The starting design is an 80-residue minibinder that lays its second and third helices, with nearby loops, against the MTTase N-terminal domain of tRNA-2-methylthio-N(6)-dimethylallyladenosine synthase from Chloroflexus aurantiacus. All structures here are computer models, and every effect on binding is predicted from them rather than measured.

Target sequence: RRYYVWTVGCQMNISDSERLEAALQGVGYSPATRPEDASFIVLNSCSVRASAEERILGKLGELVRVKRQHPDTRIVLWGCMVGPNNRSIFADQLPMVDHFVSPSAVDEVVALAPNPIY

Starting binder sequence: SEEERRRREEERRLRRYRRLFREALEKAKEAKRRGEEVDLYYTLFQILVANRVPGYEASEEFRRELKRIWDETIRELDAS

Predicted starting complex, target first:
Amino acid sequence: RRYYVWTVGCQMNISDSERLEAALQGVGYSPATRPEDASFIVLNSCSVRASAEERILGKLGELVRVKRQHPDTRIVLWGCMVGPNNRSIFADQLPMVDHFVSPSAVDEVVALAPNPIY
Amino acid sequence: SEEERRRREEERRLRRYRRLFREALEKAKEAKRRGEEVDLYYTLFQILVANRVPGYEASEEFRRELKRIWDETIRELDAS
């Protein structure tokens, strides 16, 4: 099982992504260099600016093609772009995104990863 | 009320997505019958981007229904 973490934001987002990657490795996931090689993808963004939105949307355009090839690959949007109660801040809702997670402890995101190997 | 206006707007947007997704699906089915490669996932994504309302937080009901329409649209092409 391989993961792919993509980060948009400040130093705090980068630190959160590093913690997430360490936790995923701790439950048996390995990093993927490319999203098409991952079964669990996390987009970590903590900005409500239009430029961050555009970067997330651009990445999702790439990732919908990954979903076409591997429909079971999970995509998580994590960070400040997700509103309270894990709601999308995008008006149009992103159906290719499987989970929306507000800023939270890394454990909540790791729990969404499919089939941890033990 | 503001909540009532929001519900009516979400219903209008869902009707628009149903129509646009159906149109995209029918074109994709025609292309598939001709033996052509079809990227319906990306086409539906482009429809979402083109019709988004910036800064708007959708209700859970809207999110669930849009997800249902998306999944059904993809499933219908796979079955054709």

The binder's Tyr41, Tyr42 and Phe45 rest along a helical stretch of the target between Leu57 and Arg68. Its Leu48, Leu66, Lys67 and Trp70 gather around Pro95 in a target loop. Salt bridges join binder Asp39 to target Arg65 and binder Arg13 to target Asp92. Each mutant is made from, and compared with, the parent sequence, meaning the best binder design so far.

What happens with aspartate in place of Tyr41?

Result: The mutant is a poorer predicted binder, so the parent sequence stays. The tyrosine lies against target Val64, Lys67 and Arg68, while the mutant cannot be placed reliably. Aspartate might seem to suit the positive neighbours, but losing the ring's nonpolar surface probably matters more.

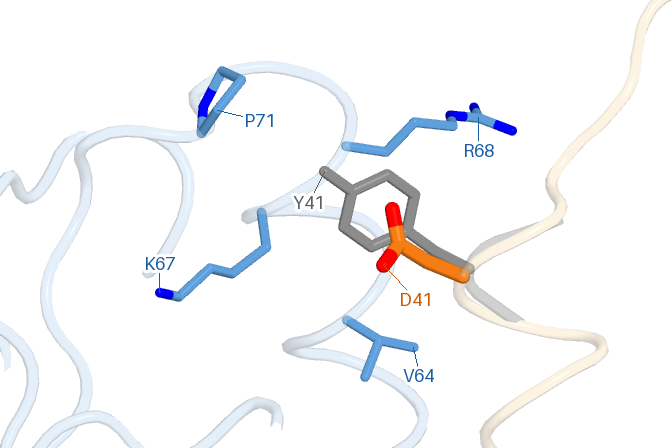
Aspartate (orange) in place of Tyr41 (gray), laid onto the parent's pose, with target Val64, Lys67 and Arg68 in blue. The close-ups each come from a single predicted structure, whose polar contacts are dashed; the description keeps to bonds found in a majority of the models.

How does the binder fare with phenylalanine in place of Asp39?

Result: The modelled interaction gets much weaker, and no dependable bound structure emerges. An uncharged ring cannot reproduce the aspartate's salt bridge with target Arg65, and its bulk may also fit badly in this binder loop.

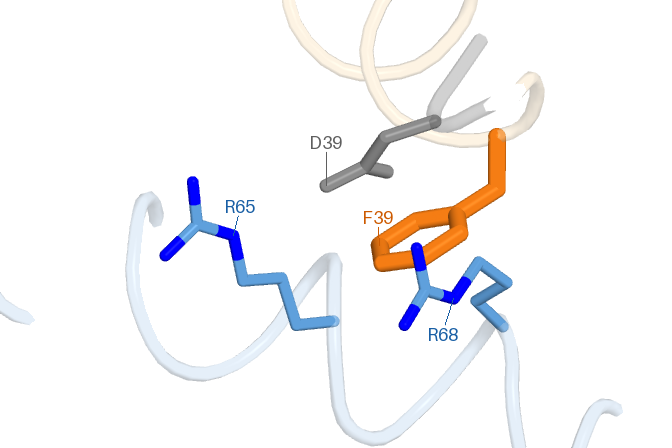
Phenylalanine in place of Asp39, overlaid on the parent's pose beside target Arg65 and Arg68.

What is the effect of asparagine in place of Arg52 together with glutamine in place of Leu66?

Result: The pair is expected to hurt greatly. In the parent, Arg52 leans on target Leu57 and Leu66 on target Pro95; how the mutant sits is uncertain. Both substitutions remove hydrocarbon that could cover these nonpolar residues, but their effects cannot be separated.

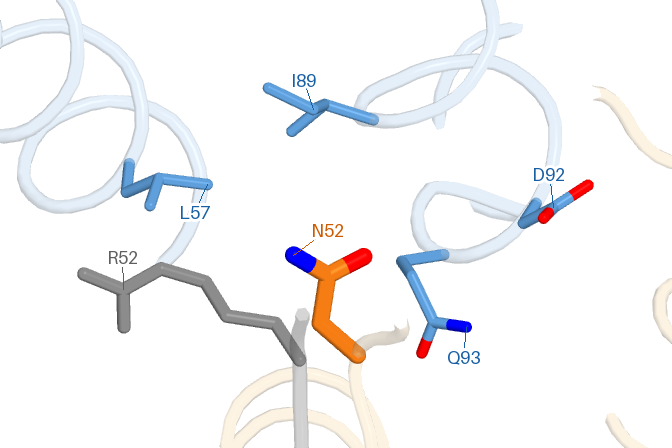
Asparagine in place of Arg52, with target Leu57, Ile89, Asp92 and Gln93.

What about leucine in place of Val53 and isoleucine in place of the binder's Lys67?

Result: This is a far poorer predicted binder, with no trustworthy placement. Val53 only grazes target Ala91 and Asp92, whereas the lysine rests on target Pro95 and hydrogen-bonds to its backbone. Isoleucine's side chain cannot donate that bond, a plausible cost, though the leucine may contribute too.

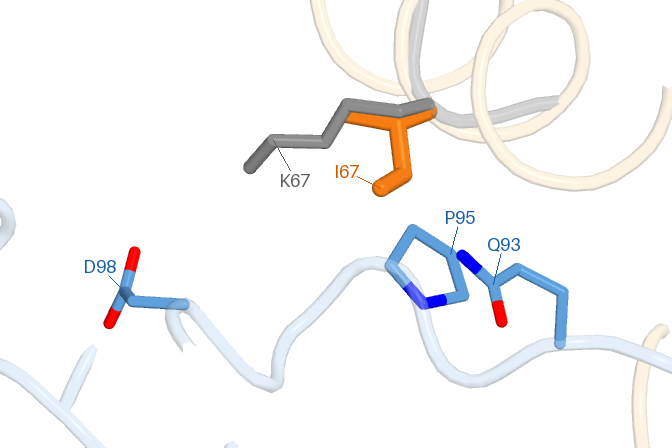
Isoleucine in place of binder Lys67, laid onto the parent's pose near target Gln93, Pro95 and Asp98.

How does arginine in place of Leu48 compare with the parent?

Result: Predicted binding falls sharply. Leucine meets the nonpolar ring of target Pro95, and a longer, charged side chain probably suits that spot poorly. The mutant's position is too uncertain to show where the arginine would go.

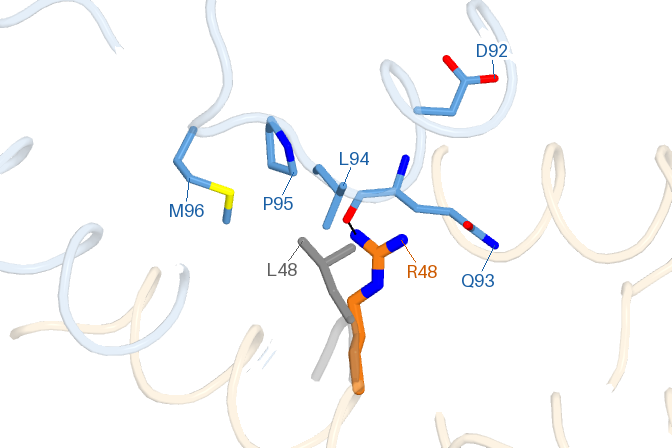
Arginine in place of Leu48, with the target stretch from Asp92 to Met96.

What follows from glutamine in place of Tyr42 and isoleucine in place of Trp70?

Result: The modelled interaction becomes far weaker, without a convincing bound arrangement. Tyr42 covers target Gly61 and Arg65, while Trp70 covers target Pro95 and Met96. Smaller side chains likely leave gaps on both patches, although neither substitution is tested alone.

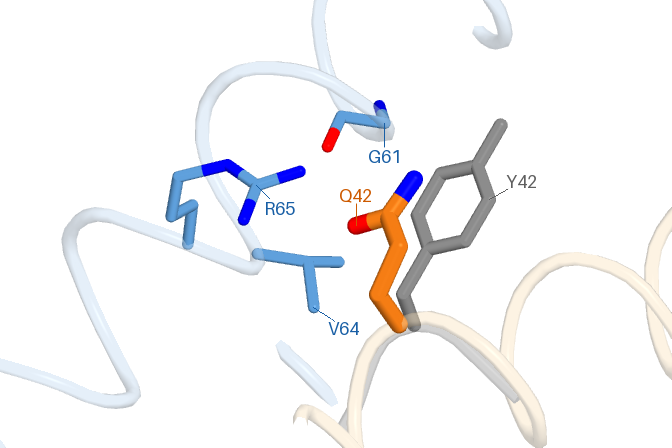
Glutamine in place of Tyr42, near target Gly61, Val64 and Arg65.

What do asparagine in place of Asp39 and serine in place of Ala58 do?

Result: Together they are expected to hurt, and the mutant's placement is unclear. Asparagine keeps roughly the aspartate's shape but lacks the charge that pairs with target Arg65. Since Ala58 only brushes target Ala91, the missing charge is the likelier cause, but the serine cannot be ruled out.

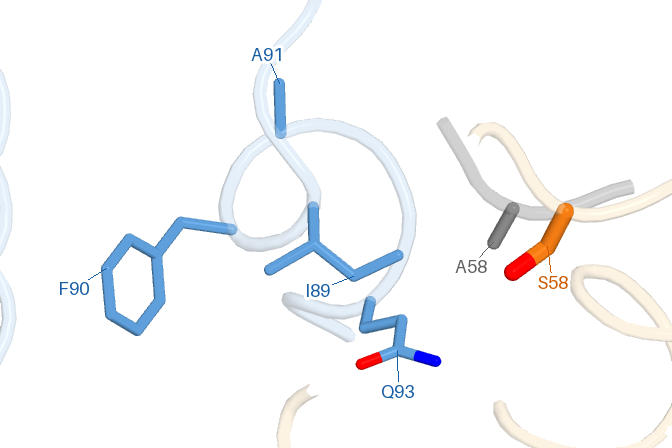
Serine in place of Ala58, with target Ile89, Phe90, Ala91 and Gln93.

How does a mutant with glutamate in place of Asp39 and asparagine in place of Arg52 perform?

Result: It is a much poorer predicted binder and cannot be positioned with confidence. Glutamate preserves the charge facing target Arg65, but its extra length may disturb the salt bridge. Asparagine may fall short of target Leu57, which the arginine reaches. It appears in both this large loss and an earlier one, which is suggestive without isolating it.

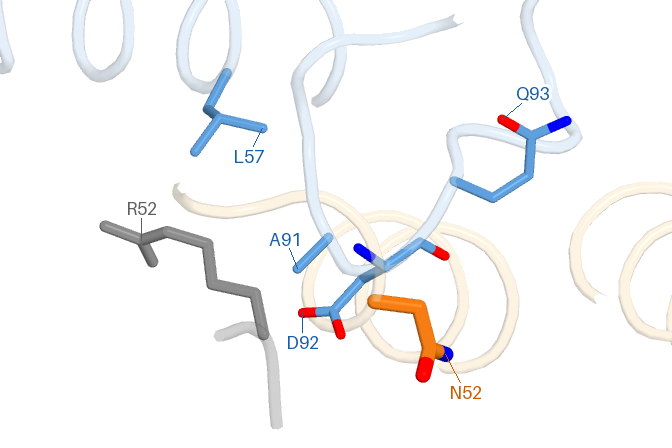
Asparagine in place of Arg52, overlaid on the parent's pose with target Leu57, Ala91, Asp92 and Gln93.

What does serine in place of Phe45 do?

Result: This substitution is expected to hurt badly. The phenylalanine fills a nonpolar patch formed by target Leu57, Leu60, Gly61, Val64 and Met96, where the glycine leaves room for a ring. Small, polar serine presumably cannot fill that space, and the mutant yields no reliable complex.

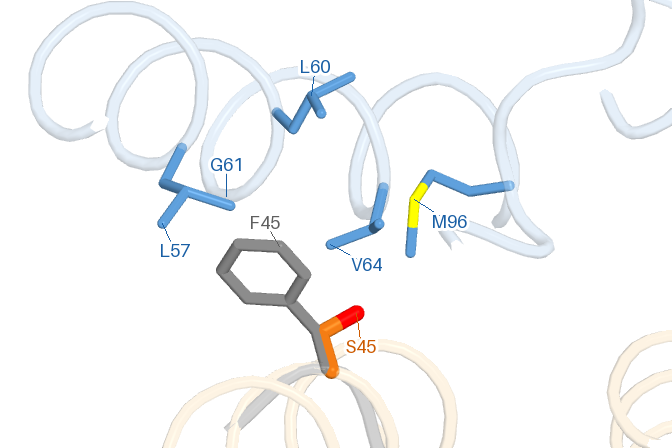
Serine in place of Phe45, laid onto the parent's pose among target Leu57, Leu60, Gly61, Val64 and Met96.

What happens with valine in place of Arg13?

Result: Predicted binding is about the same, and the parent is retained. The salt bridge with target Asp92 disappears, and valine finds no lasting partner. Elsewhere, binder Ala58 gains a backbone hydrogen bond to that aspartate, while binder Glu57 loses contact with target Arg87. This salt bridge seems dispensable, perhaps because the binder loop adjusts.

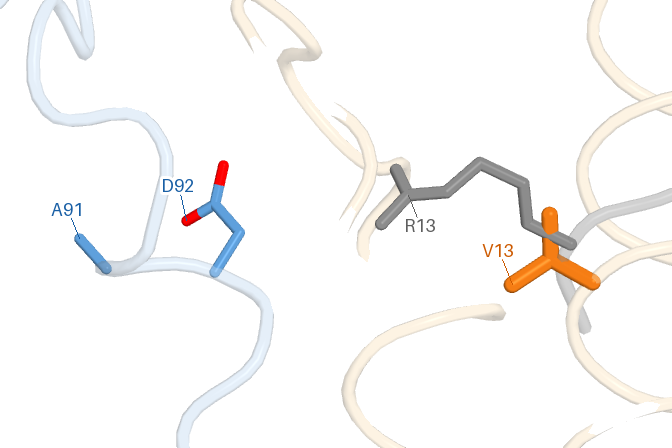
Valine in place of Arg13, with target Ala91 and Asp92.

What comes of alanine in place of Phe45 plus tyrosine in place of Arg63?

Result: The modelled interaction weakens greatly, leaving the bound position in doubt. Arg63 touches target Gln93 and sits near the like charge of target Arg87, so tyrosine could relieve some repulsion. Any such benefit is hidden here: alanine strips the ring from the target patch around Leu60 and Val64, and the outcome echoes that of serine at position 45.

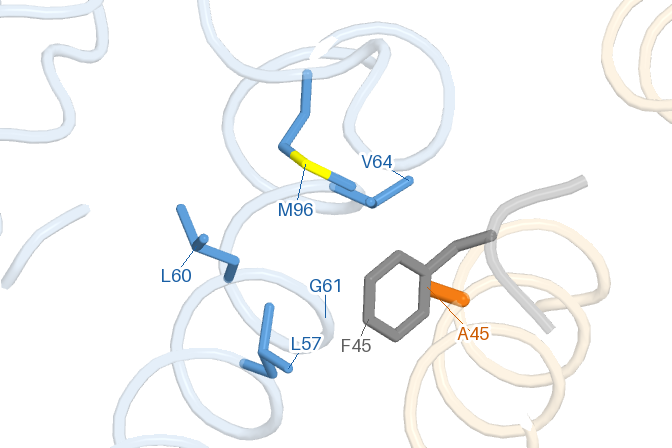
Alanine in place of Phe45, with target Leu57, Leu60, Gly61, Val64 and Met96.

How does the design respond to isoleucine in place of Phe62?

Result: The modelled interaction is essentially unchanged, so the substitution is not kept. Phenylalanine lies against target Asp92, while isoleucine makes no consistent contact. A nonpolar ring beside a charged carboxylate probably contributes little to begin with.

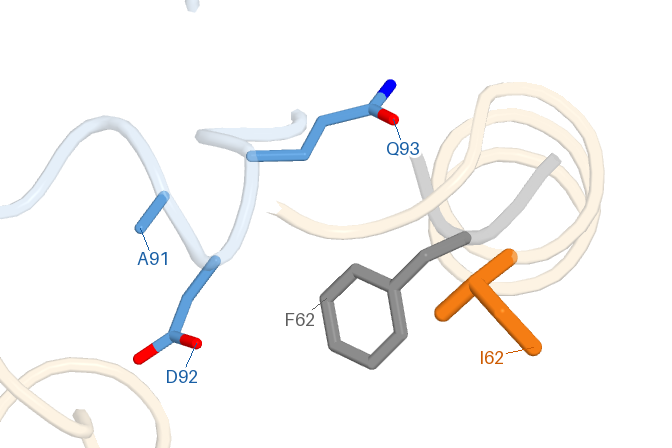
Isoleucine in place of Phe62, near target Ala91, Asp92 and Gln93.

What is the effect of arginine in place of Asn51 together with glycine in place of Glu57?

Result: The mutant is a better predicted binder and becomes the parent sequence. Asn51 only skims target Asp92, and the new arginine has no regular partner. Glu57 rests on target Arg87, whereas glycine lightly brushes target Ile89 and Asp92. Binder Arg52 also gains contact with target Phe90. Glycine may let the loop settle differently, but the contacts neither clearly explain the gain nor assign it to one substitution.

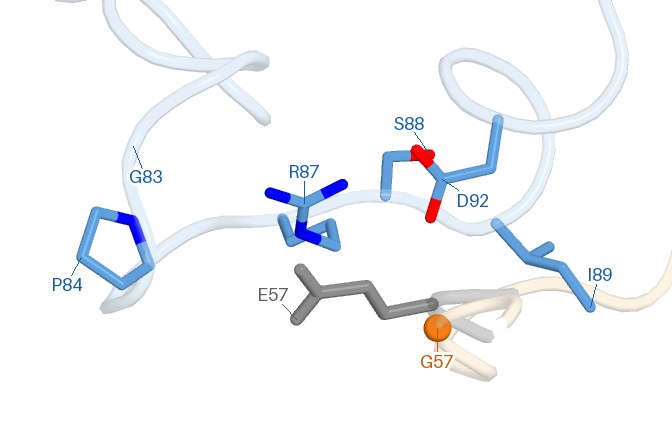
Glycine in place of Glu57, with target Arg87, Ser88, Ile89 and Asp92.

What about methionine in place of Tyr41 and lysine in place of Val53?

Result: The modelled interaction gets much stronger, and both substitutions are carried forward. Methionine keeps the tyrosine's contacts with target Val64 and Arg68, though not with target Lys67. The new lysine, like the valine before it, only grazes target Ile89 and Gln93. Target Arg68 loses a backbone hydrogen bond with binder Val38 and gains a salt bridge with binder Asp78. A slimmer, flexible methionine may allow that exchange, but the lysine's share is unknown.

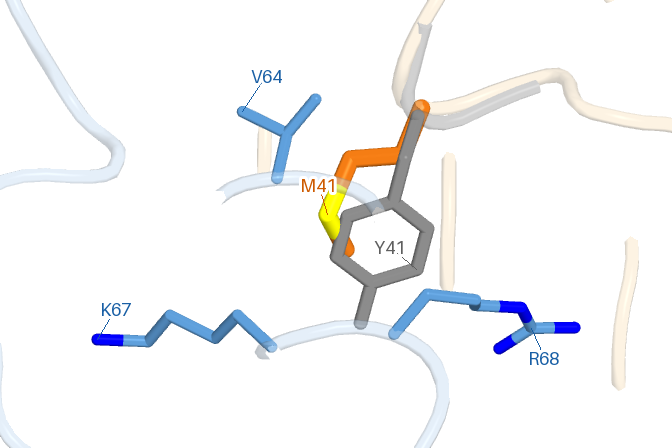
Methionine in place of Tyr41, beside target Val64, Lys67 and Arg68.

How does isoleucine in place of Leu40 compare with this parent?

Result: It is expected to help, and it joins the parent sequence. Leucine has no persistent target contact, and isoleucine only just reaches target Arg68. However, the binder's neighbouring Met41 now meets target Lys67, so the different branching may work indirectly by repositioning the methionine.

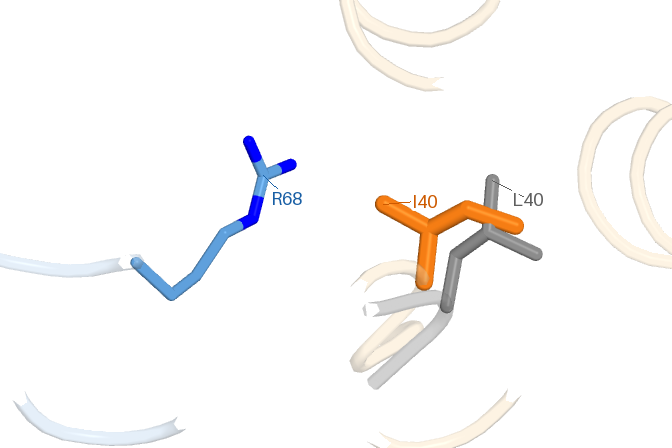
Isoleucine in place of Leu40, with target Arg68.

What happens with tyrosine in place of Leu48?

Result: A far poorer predicted binder emerges, and leucine stays. In the parent it nestles against target Gln93 and Pro95, while the mutant has no dependable placement. Arginine and tyrosine are both larger and more polar than leucine, suggesting a snug site that prefers a compact hydrocarbon.

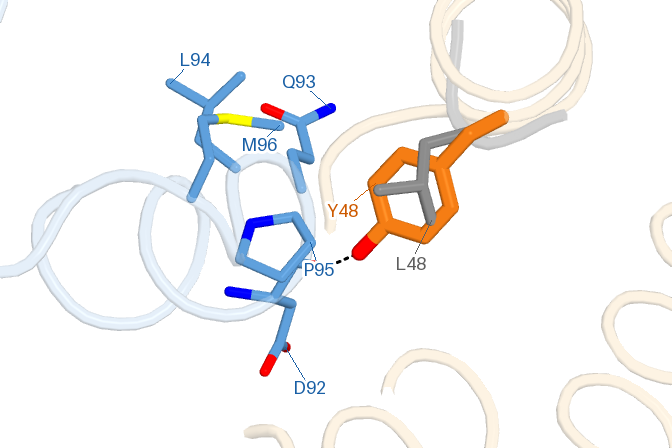
Tyrosine in place of Leu48, with the target stretch from Asp92 to Met96.

What does aspartate in place of Met41 do?

Result: The modelled interaction gets much weaker, so methionine remains. Aspartate still touches target Val64 and Arg68 and even forms a salt bridge with the latter. Yet contact with target Lys67 is lost, and binder Tyr42 parts from target Val64. As with the earlier aspartate here, charge apparently cannot make up for lost nonpolar packing.

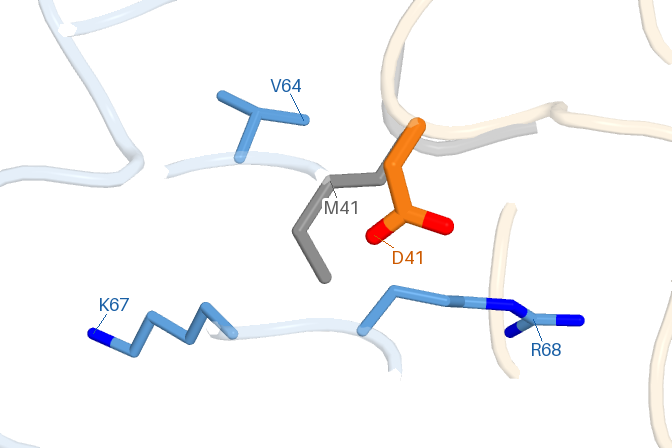
Aspartate in place of Met41, beside target Val64, Lys67 and Arg68.

The best design overall carries isoleucine in place of Leu40, methionine in place of Tyr41, arginine in place of Asn51, lysine in place of Val53 and glycine in place of Glu57. It is a far better predicted binder than the starting design, and its interface is modelled with confidence.

Final binder sequence: SEEERRRREEERRLRRYRRLFREALEKAKEAKRRGEEVDIMYTLFQILVARRKPGYGASEEFRRELKRIWDETIRELDAS

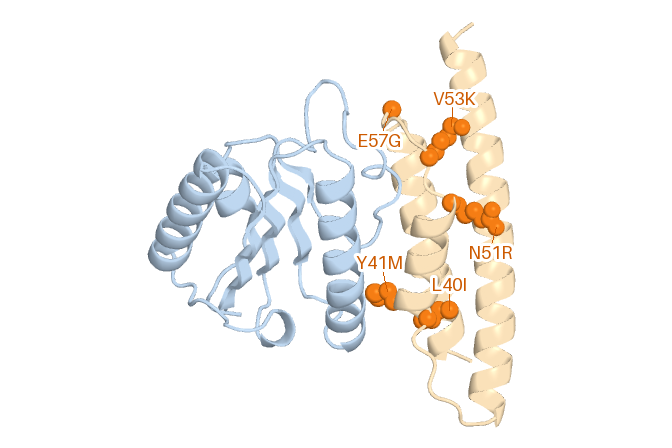
The whole final complex, with the target pale blue, the binder pale orange and the side chains that differ from the start as orange spheres.

Against this target, the predictions favor close nonpolar packing across the helical patch and the Pro95 loop. The clearest cases on the binder are a large hydrophobic ring at position 45, facing target Leu57, Leu60, Gly61, Val64 and Met96, and a leucine-sized side chain at 48, against target Pro95. Binder position 41 suits a long, mostly nonpolar residue such as methionine over target Val64, supported by isoleucine at binder position 40. Paired substitutions argue, less directly, for keeping the binder's aromatic Tyr42 and Trp70, long Arg52, nonpolar Leu66 and hydrogen-bonding Lys67.

Around that core, the models favor binder Asp39 opposite target Arg65, and the best design also pairs its Asp78 with target Arg68. Binder Arg13 and Phe62 appear replaceable, while its Arg51, Lys53 and Gly57 are supported only in combinations. The changes to avoid for predicted binding are shrinking binder position 45, putting a bulkier, more polar residue at 48, giving up the aspartate at 39, and placing aspartate at 41 simply because positive target residues lie nearby.